# Mutating an antibody Fv against a bacterial DUF465 protein

Our target was a DUF465 domain-containing protein from bacteria, and the sequence we used may represent just one domain of it. The site consisted mostly of helical surface, rich in charged side chains, together with a short loop near the N-terminus.

The target sequence: MFHEYRDLITELKGKNARFDSLFEKHDELDHKIADAQAGRVHMSDLEIDAMKKEKLRIKDELGSLLAQYKAEKADK

The starting antibody Fv: VH: QVQLVESGGGLIQPGGSLRLSCAVSGFTFSSYYMTWVRQAPGKGLEWVSVISRKGETHYADSVVGRFTISRDNSKNTLYLQMNSLRAEDTAVYYCASFRFDVDRNTLDYYWGQGTLVTVSS VL: DIQMTQSPSTLSASVGDRVTITCRASQSVIGGLAWYQQKPGKAPKLLIYDASKLQSGVPSRFSGSGSGTEFTLTISSLQPDDFATYYCQQQNGVPPYTFGQGTKVDIK

Backbone model:
């Protein structure tokens, strides 16, 4: 996720609590959805859809934070 | 009920060492960033150190190389090892915890009541 | 390191006054800025996070604004309980999580 920001992600991890919480939640949801779709865990379609929507919301917020951080570094 | 209780403060001579502890209850300790903030008598707040949920540490320039922050998640305890103490390290030391709650879009932030460290001959 | 400079250092005000405190960062602050209230002998209390979000249980007369390098805490109508020292802090960027030097709000 966000391969173009790999260096910035490394810099923010362990340094920004909001970024860490969002990144961890996205990763958690990604694994839960994958397990449910592969049949390793039983979940309803409604539950899977809710997780997918939340994952997308979190991805958008992470993208916004990374773009802000990139812009702030460029102004230095 | 959230509680952060600092201990280990006291009077010490310059060049000495102290270890501060912060005992935590009322939340899942391992999910929070933990920080030390100090306040010299009559002065403002000074950030000292932070440790992330995964143990990554950062220090203010004034303490780097002399202080070591650590956490023991099995004991719900934060530590600050202070070596090579100087008179300017005299302060009330607060522990504080914070976590961004993604589901609520809020910052959970808690402070202890502080422990006094006096570095004096 | 990000330097945080508050102004004014001290102000005198009366109950009912609108009070404004400014915090300036030496470089842009990522993710926002926090404001704290501290009374003598007490731990600081978080008022505002992310520059403008009111912490739970904080009266609505407190508000925060600003972005980038300039931030403002406003008390719309000062109350007796609001005489205290106020600090800003960069806490949602990268370390160091520096504080401003503080603003003491005294009774006129």
């Amino acid at each position: 996720m966000f391969h173009e920001y790999r260096d910035l992600i490394t810099e923010l991890k362990g340094k920004n609590a909001r970024f860490d919480s969002l990144f961890e939640k996205h990763d958690e949801l990604d694994h839960k959805i994958a397990d449910a779709q592969a049949g390793r865990v039983h979940m309803s379609d409604l539950e899977i859809d809710a997780m997918k929507k939340e994952k997308l919301r979190i991805k958008d917020e992470l993208g916004s934070l990374l773009a802000q951080y990139k812009a702030e570094k460029a102004d230095k | 009920q959230v509680q952060l209780v600092e201990s280990g403060g006291g009077l010490i001579q310059p060049g000495g060492s102290l270890r501060l502890s912060c005992a935590v209850s009322g939340f899942t300790f391992s999910s929070y960033y933990m920080t030390w903030v100090r306040q010299a008598p009559g002065k403002g707040l000074e950030w000292v150190s932070v440790i992330s949920r995964k143990g990554e540490t950062h220090y203010a320039d004034s303490v780097v190389g002399r202080f070591t922050i650590s956490r023991d998640n099995s004991k719900n305890t934060l530590y600050l090892q202070m070596n090579s103490l100087r008179a300017e390290d005299t302060a009330v030391y607060y522990c504080a915890s914070f976590r961004f709650d993604v589901d609520r879009n809020t910052l959970d932030y808690y402070w202890g009541q502080g422990t006094l460290v006096t570095v004096s001959s | 390191d990000i330097q945080m400079t508050q102004s004014p250092s001290t102000l005198s005000a009366s109950v009912g006054d609108r009070v404004t405190i400014t915090c300036r960062a030496s470089q842009s602050v990522i993710g926002g800025l926090a404001w704290y209230q501290q009374k003598p002998g007490k731990a600081p209390k978080l008022l505002i996070y992310d520059a403008s979000k009111l912490q739970s249980g904080v009266p609505s007369r407190f508000s925060g604004s600003g972005s980038g390098t300039e931030f403002t805490l406003t008390i719309s109508s000062l109350q007796p309980d609001d005489f205290a020292t106020y600090y800003c802090q960069q806490q949602n960027g990268v370390p160091p999580y520096t504080f401003g030097q503080g603003t003491k709000v005294d009774i006129k």

All the structures and binding effects you will hear about came from computation, not experiment. A script chose the mutations, and each trial was built on the running best and compared with it. I will mark antibody residues as VH or VL, numbering sequentially along each chain rather than by an antibody scheme.

## Trial 1: VH Y33S + N105Y

We began with VH Y33S + N105Y. In CDR-H1, Y33 lay against target G14, K15, A17 and D20, hydrogen bonding to D20 and the K15 backbone. In CDR-H3, N105 only grazed target R18.

The pair ranked about level with the starting design, which remained the running best. The pose, however, shifted. VH S33 had no lasting contact, while VH Y105 met target L22, R57 and E61 and hydrogen bonded to E61. Perhaps the new tyrosine made up for the lost one.

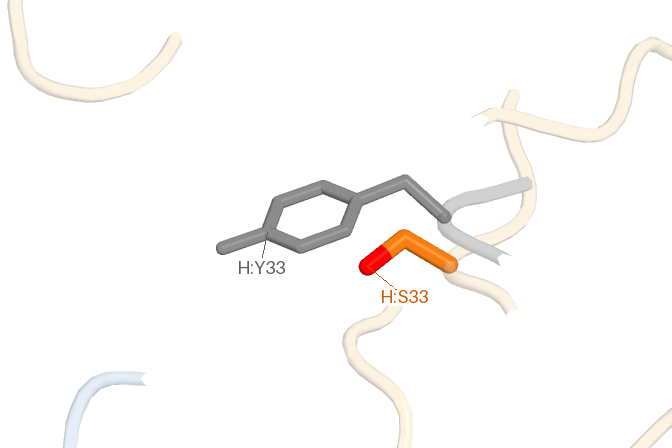
VH Y33S, with the old binder laid onto the new pose, the old side chain gray and the new one orange; target residues, blue in close-ups, were too distant to draw here. Each close-up shows one of several predicted models, with close polar atoms joined by dashes; the description keeps to bonds found in a majority of the models.

## Trial 2: VH F100L + VL K53D

Next came VH F100L + VL K53D. The CDR-H3 phenylalanine rested on target R18, and its backbone hydrogen bonded to target S21. The CDR-L2 lysine held a positive charge near that same arginine.

Predicted binding was far weaker, and the variant could not be placed reliably on the target. An aspartate near arginine sounds attractive, so we might suspect the missing ring, but this trial could not separate the two mutations.

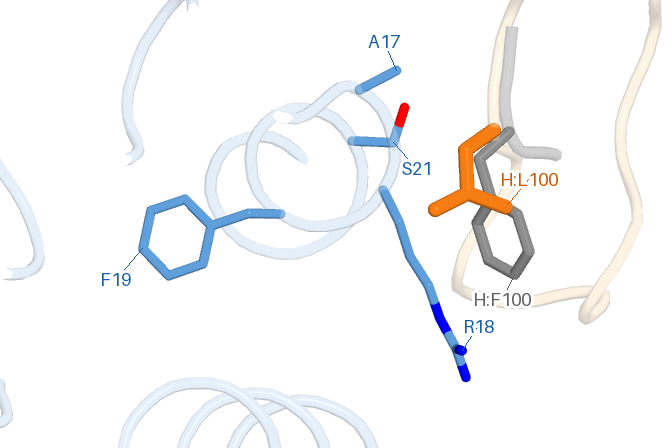
VH F100L, laid onto the earlier design's pose, with target A17, R18, F19 and S21.

## Trial 3: VL I30Y

VL I30Y put an aromatic ring into CDR-L1, where the isoleucine had engaged the target through a hydrogen bond from its backbone to target E72.

This variant ranked higher and became the running best. The tyrosine preserved the backbone bond and also leaned against target L65 and Q68. Its longer, flatter side chain probably covered helical surface that isoleucine could not reach.

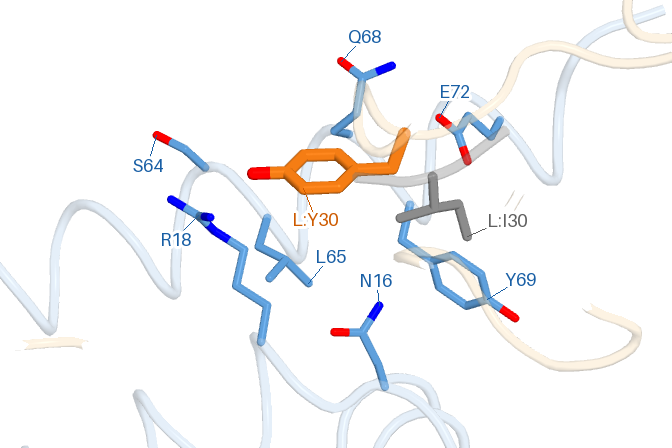
VL I30Y among target residues including L65, Q68 and E72.

## Trial 4: VH Y33I + VL Y30F

Two tyrosines changed in VH Y33I + VL Y30F. VH Y33 covered the target loop and hydrogen bonded to target D20 and the backbones of K15 and now N16. VL Y30 touched target L65, Q68 and E72.

The result was a much poorer predicted binder, with no trustworthy pose. Phenylalanine removed only a hydroxyl, whereas isoleucine removed both ring and hydroxyl. That made the VH mutation the likelier cause, though neither was isolated.

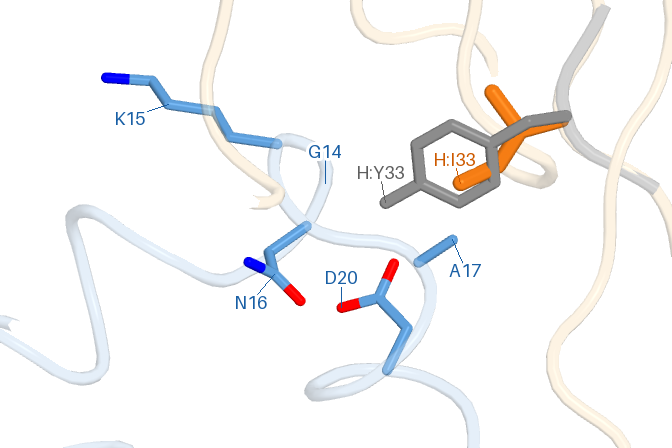
VH Y33I, laid onto the earlier design's pose, with target G14, K15, N16, A17 and D20.

## Trial 5: VL Y97L

We moved to CDR-L3 with VL Y97L, replacing a tyrosine that hydrogen bonded to the backbone of target K15.

It ranked far lower, and no dependable pose emerged. Notice that two things disappeared together, the hydrogen bond and the aromatic ring. We therefore could not simply blame the bond, since the ring may have supported the antibody's own loops.

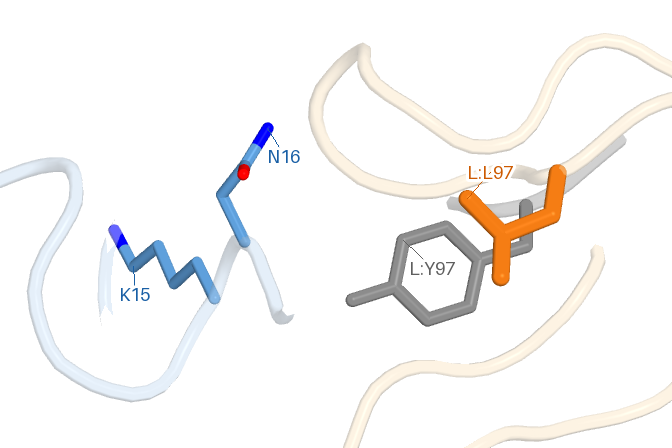
VL Y97L beside target K15 and N16.

## Trial 6: VL V94L + P95W

In the same loop, VL V94L + P95W enlarged two neighbors. Both original residues sat against target K15, and the valine also touched target Y69.

Together they were predicted to weaken binding greatly, leaving the arrangement of the complex uncertain. The added bulk may have crowded the target loop, or losing proline may have changed the shape of CDR-L3.

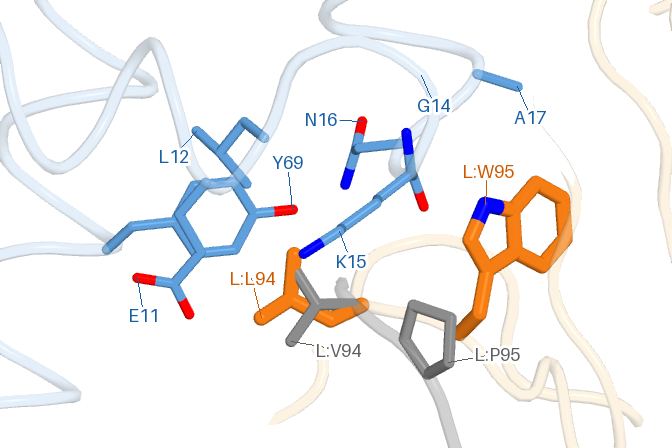
VL V94L + P95W with target residues including K15, N16 and Y69.

## Trial 7: VH S52R

VH S52R exchanged a small CDR-H2 serine, nestled against target G14, for a long, charged arginine.

Predicted binding became much weaker, and there was no reliable pose to inspect. Glycine lets a partner come very close to the backbone, so my inference is that arginine had too little room.

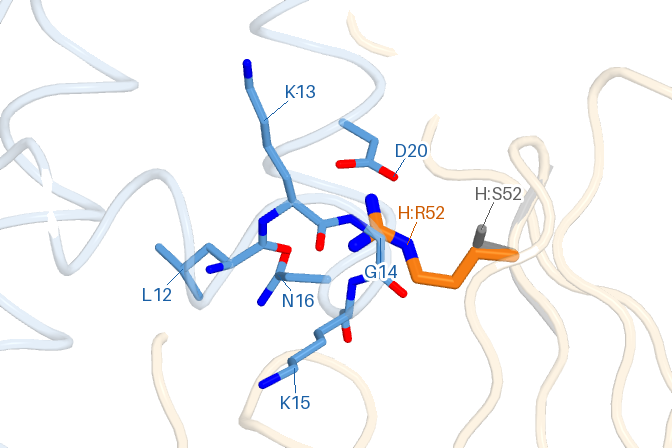
VH S52R, laid onto the earlier design's pose, with target residues including K13, G14 and K15.

## Trial 8: VL Y30E + Y97N

VL Y30E + Y97N traded two rings for smaller polar groups. Y30 had lain along target L65 and Q68 with its backbone bonded to E72, and Y97 had bonded to the target K15 backbone.

This variant ranked far below the running best, and its placement was unresolved. Either lost ring could have mattered, and the glutamate may also have been repelled by target E72.

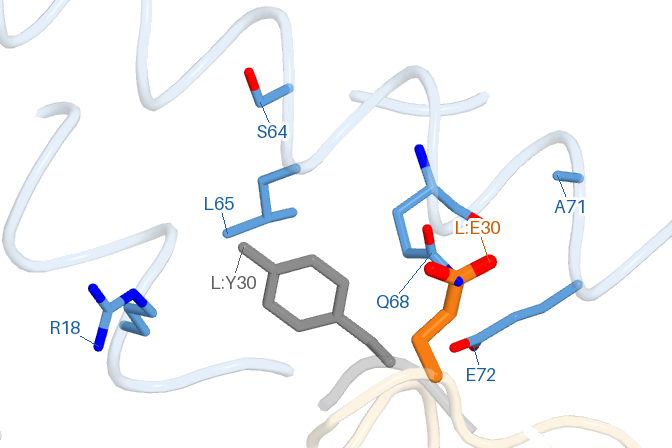
VL Y30E, laid onto the earlier design's pose, with target residues including L65, Q68 and E72.

## Trial 9: VL G32H

With VL G32H, a histidine replaced a CDR-L1 glycine that had no consistent contact with the target.

It was a far better predicted binder, so G32H joined I30Y in the running best. The histidine hydrogen bonded to target Q68, and VL N92 gained a hydrogen bond to target E72. Meanwhile, VL K53 no longer sat near the like charge of target R18, and VH Y33 lost its bond to the target N16 backbone. Histidine plausibly bridged an empty space to a polar partner, although the surrounding adjustments may also have contributed.

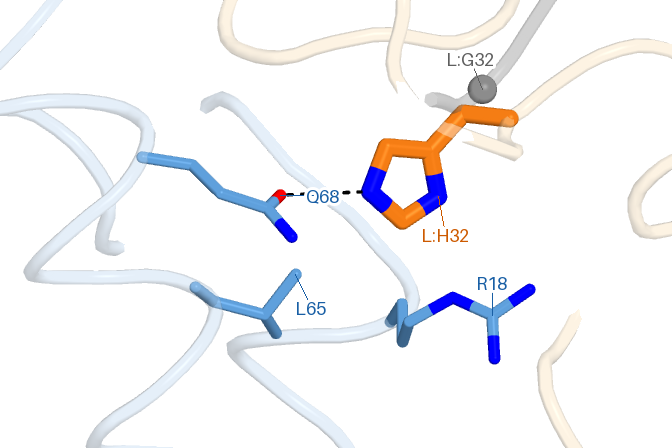
VL G32H with target R18, L65 and Q68.

## Trial 10: VL D50A

VL D50A placed alanine in CDR-L2, where aspartate had formed a salt bridge with target R18.

The mutation was predicted to weaken binding sharply. Alanine made no persistent contact, and VH Y33 stopped resting on target N16. Most likely, the target arginine had been left at the interface without its balancing negative charge.

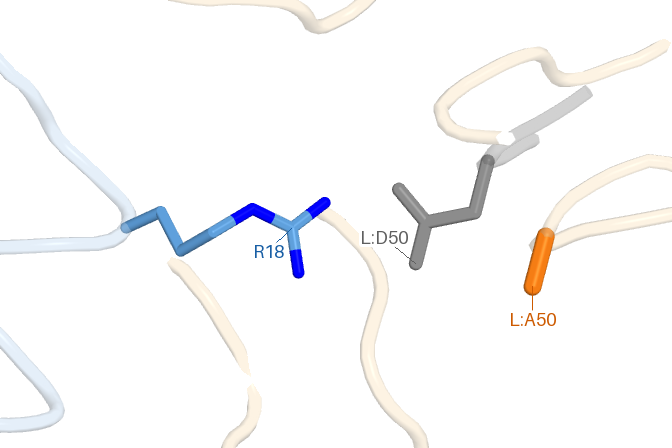
VL D50A and target R18.

## Trial 11: VH F98Y + VL Y97F

VH F98Y + VL Y97F added a hydroxyl to one ring and took one from another. VH F98, in CDR-H3, touched target A17, while VL Y97 hydrogen bonded to the target K15 backbone.

Predicted binding was stronger, and both mutations entered the running best. VH Y98 still touched target A17, and VL F97 merely brushed target K15. Those contacts did not explain the gain, and neither mutation could take the credit alone. Still, the VL 97 hydrogen bond was dispensable here. Set beside the leucine and asparagine variants, this suggested that the ring was what counted.

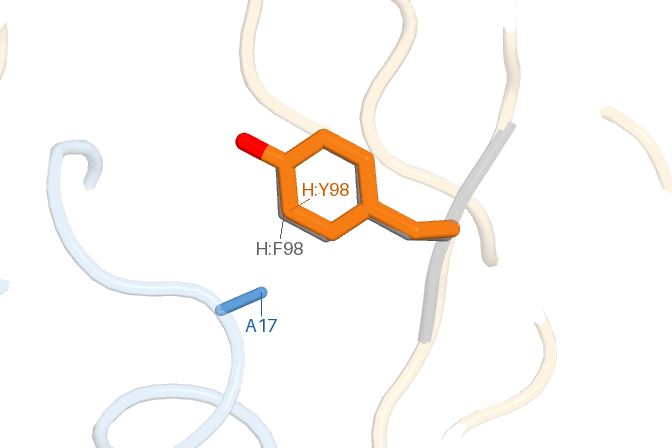
VH F98Y next to target A17.

## Trial 12: VH F100L

VH F100L then appeared on its own. By this point the phenylalanine lay against target R18 and S21, with its backbone hydrogen bonded to S21.

The variant ranked much lower. Leucine touched target R18 and L22, but the S21 contact and hydrogen bond were gone. A flat ring suits the face of an arginine, and here it may also have positioned the CDR-H3 backbone. This mutation might thus have been enough to explain trial 2.

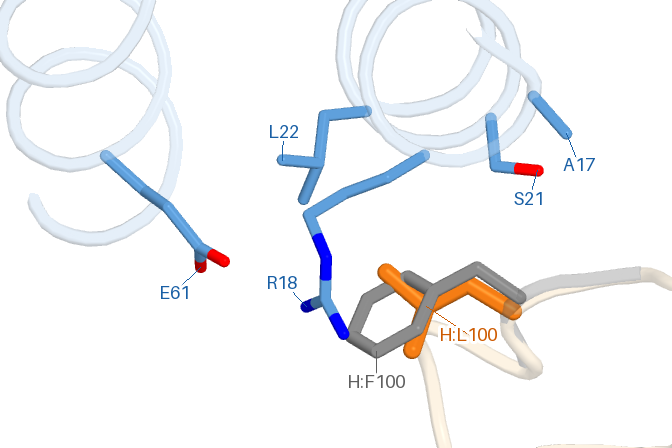
VH F100L with target residues including R18, S21 and L22.

## Trial 13: VL V94D

VL V94D introduced a negative charge where valine had nestled against target K15 and Y69.

Despite the nearby lysine, this was a far poorer predicted binder. The aspartate lost the valine's contacts and ended up near target E11, another acid. VL H32 lost its bond to target Q68, and VH Y33 lost its packing against target N16 and D20. A new salt bridge from VH R53 to target D20 apparently could not offset the repulsion and the looser fit.

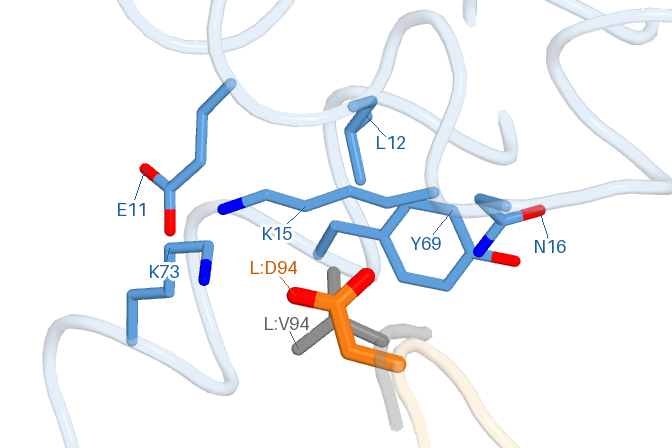
VL V94D with target residues including E11, K15 and Y69.

## Trial 14: VH Y33H

VH Y33H swapped one aromatic side chain for another. In the running best, the tyrosine spanned target G14 through A17 and D20, hydrogen bonding to D20 and the backbones of K15 and, once again, N16.

Predicted binding was far weaker. Histidine retained only the A17 contact and the D20 bond, and VH F100 lost its packing against target S21. The smaller ring was probably too short to span the loop. Serine had been tolerated here in trial 1, but only alongside VH N105Y and in another pose.

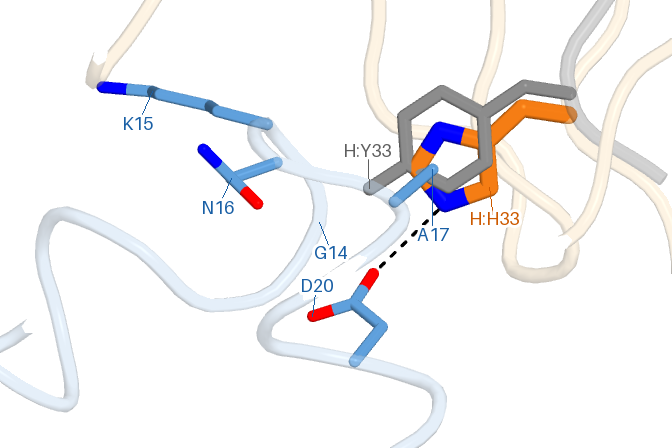
VH Y33H with target G14, K15, N16, A17 and D20.

## Trial 15: VL Q27P

VL Q27P brought proline into CDR-L1, replacing a glutamine that by now just skimmed target E72.

Predicted binding was essentially unchanged, and the running best stood. Proline had no regular contact with the target, so this peripheral position seemed to contribute little either way.

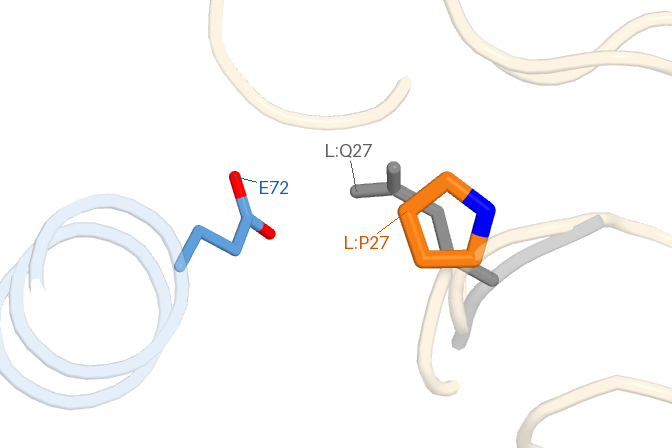
VL Q27P near target E72.

## Trial 16: VH N105I

VH N105I put a branched, hydrophobic side chain in place of an asparagine that made only glancing contact with target E61.

It ranked far lower, even though isoleucine gained a contact with target R57. The contacts offered no clear explanation. Isoleucine may have strained CDR-H3 or suited this charged patch poorly, lacking the polar group that both asparagine and trial 1's tyrosine carried.

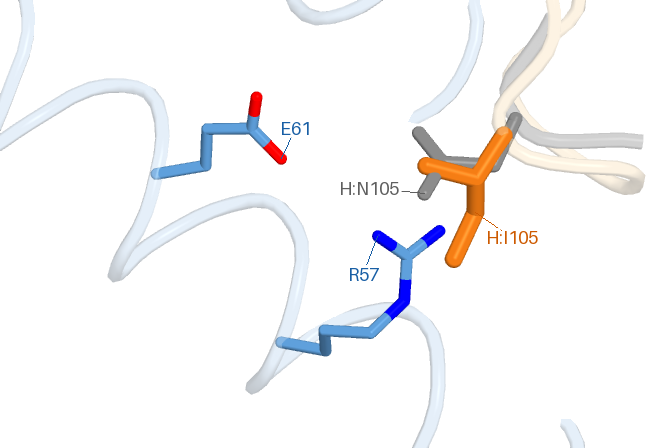
VH N105I with target R57 and E61.

## The final design: VH F98Y + VL I30Y + G32H + Y97F

The overall best was the design from trial 11. It ranked far higher than the start, and its interface was predicted with confidence.

Its sequence: VH: QVQLVESGGGLIQPGGSLRLSCAVSGFTFSSYYMTWVRQAPGKGLEWVSVISRKGETHYADSVVGRFTISRDNSKNTLYLQMNSLRAEDTAVYYCASYRFDVDRNTLDYYWGQGTLVTVSS VL: DIQMTQSPSTLSASVGDRVTITCRASQSVYGHLAWYQQKPGKAPKLLIYDASKLQSGVPSRFSGSGSGTEFTLTISSLQPDDFATYYCQQQNGVPPFTFGQGTKVDIK

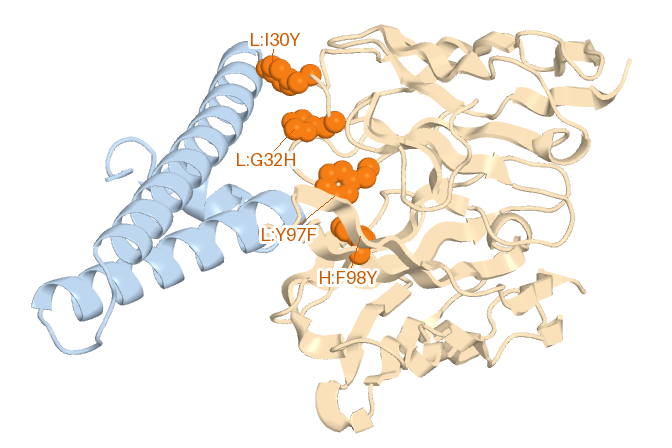
The whole final complex, with the target pale blue, the binder pale orange and the side chains that differ from the start as orange spheres.

So what did this target want from a binder? Around the target loop, the predictions favored tyrosine at VH 33, long enough to cover the loop and hydrogen bond to both its backbone and target D20. They also favored compact residues nearby, namely VH S52 and VL V94 and P95. Target R18 was best served by an aromatic ring at VH 100 and an acid at VL 50.

Around target Q68, the predictions rewarded extra reach from CDR-L1, with tyrosine at VL 30 for packing and histidine at VL 32 for hydrogen bonding. VL 97 appeared to need a ring, and phenylalanine there was favored as a pair with VH Y98. The hydrophobic contacts of VH V102 also carried the interface, as did salt bridges from VH R53 and D103 to target E24 and K25 respectively, though no trial tested them.

As for what to avoid, the predictions argued against extra bulk beside the target loop, an acid at VL 94, isoleucine at VH 105, removing the charge partner of target R18, and trading the central rings for smaller side chains.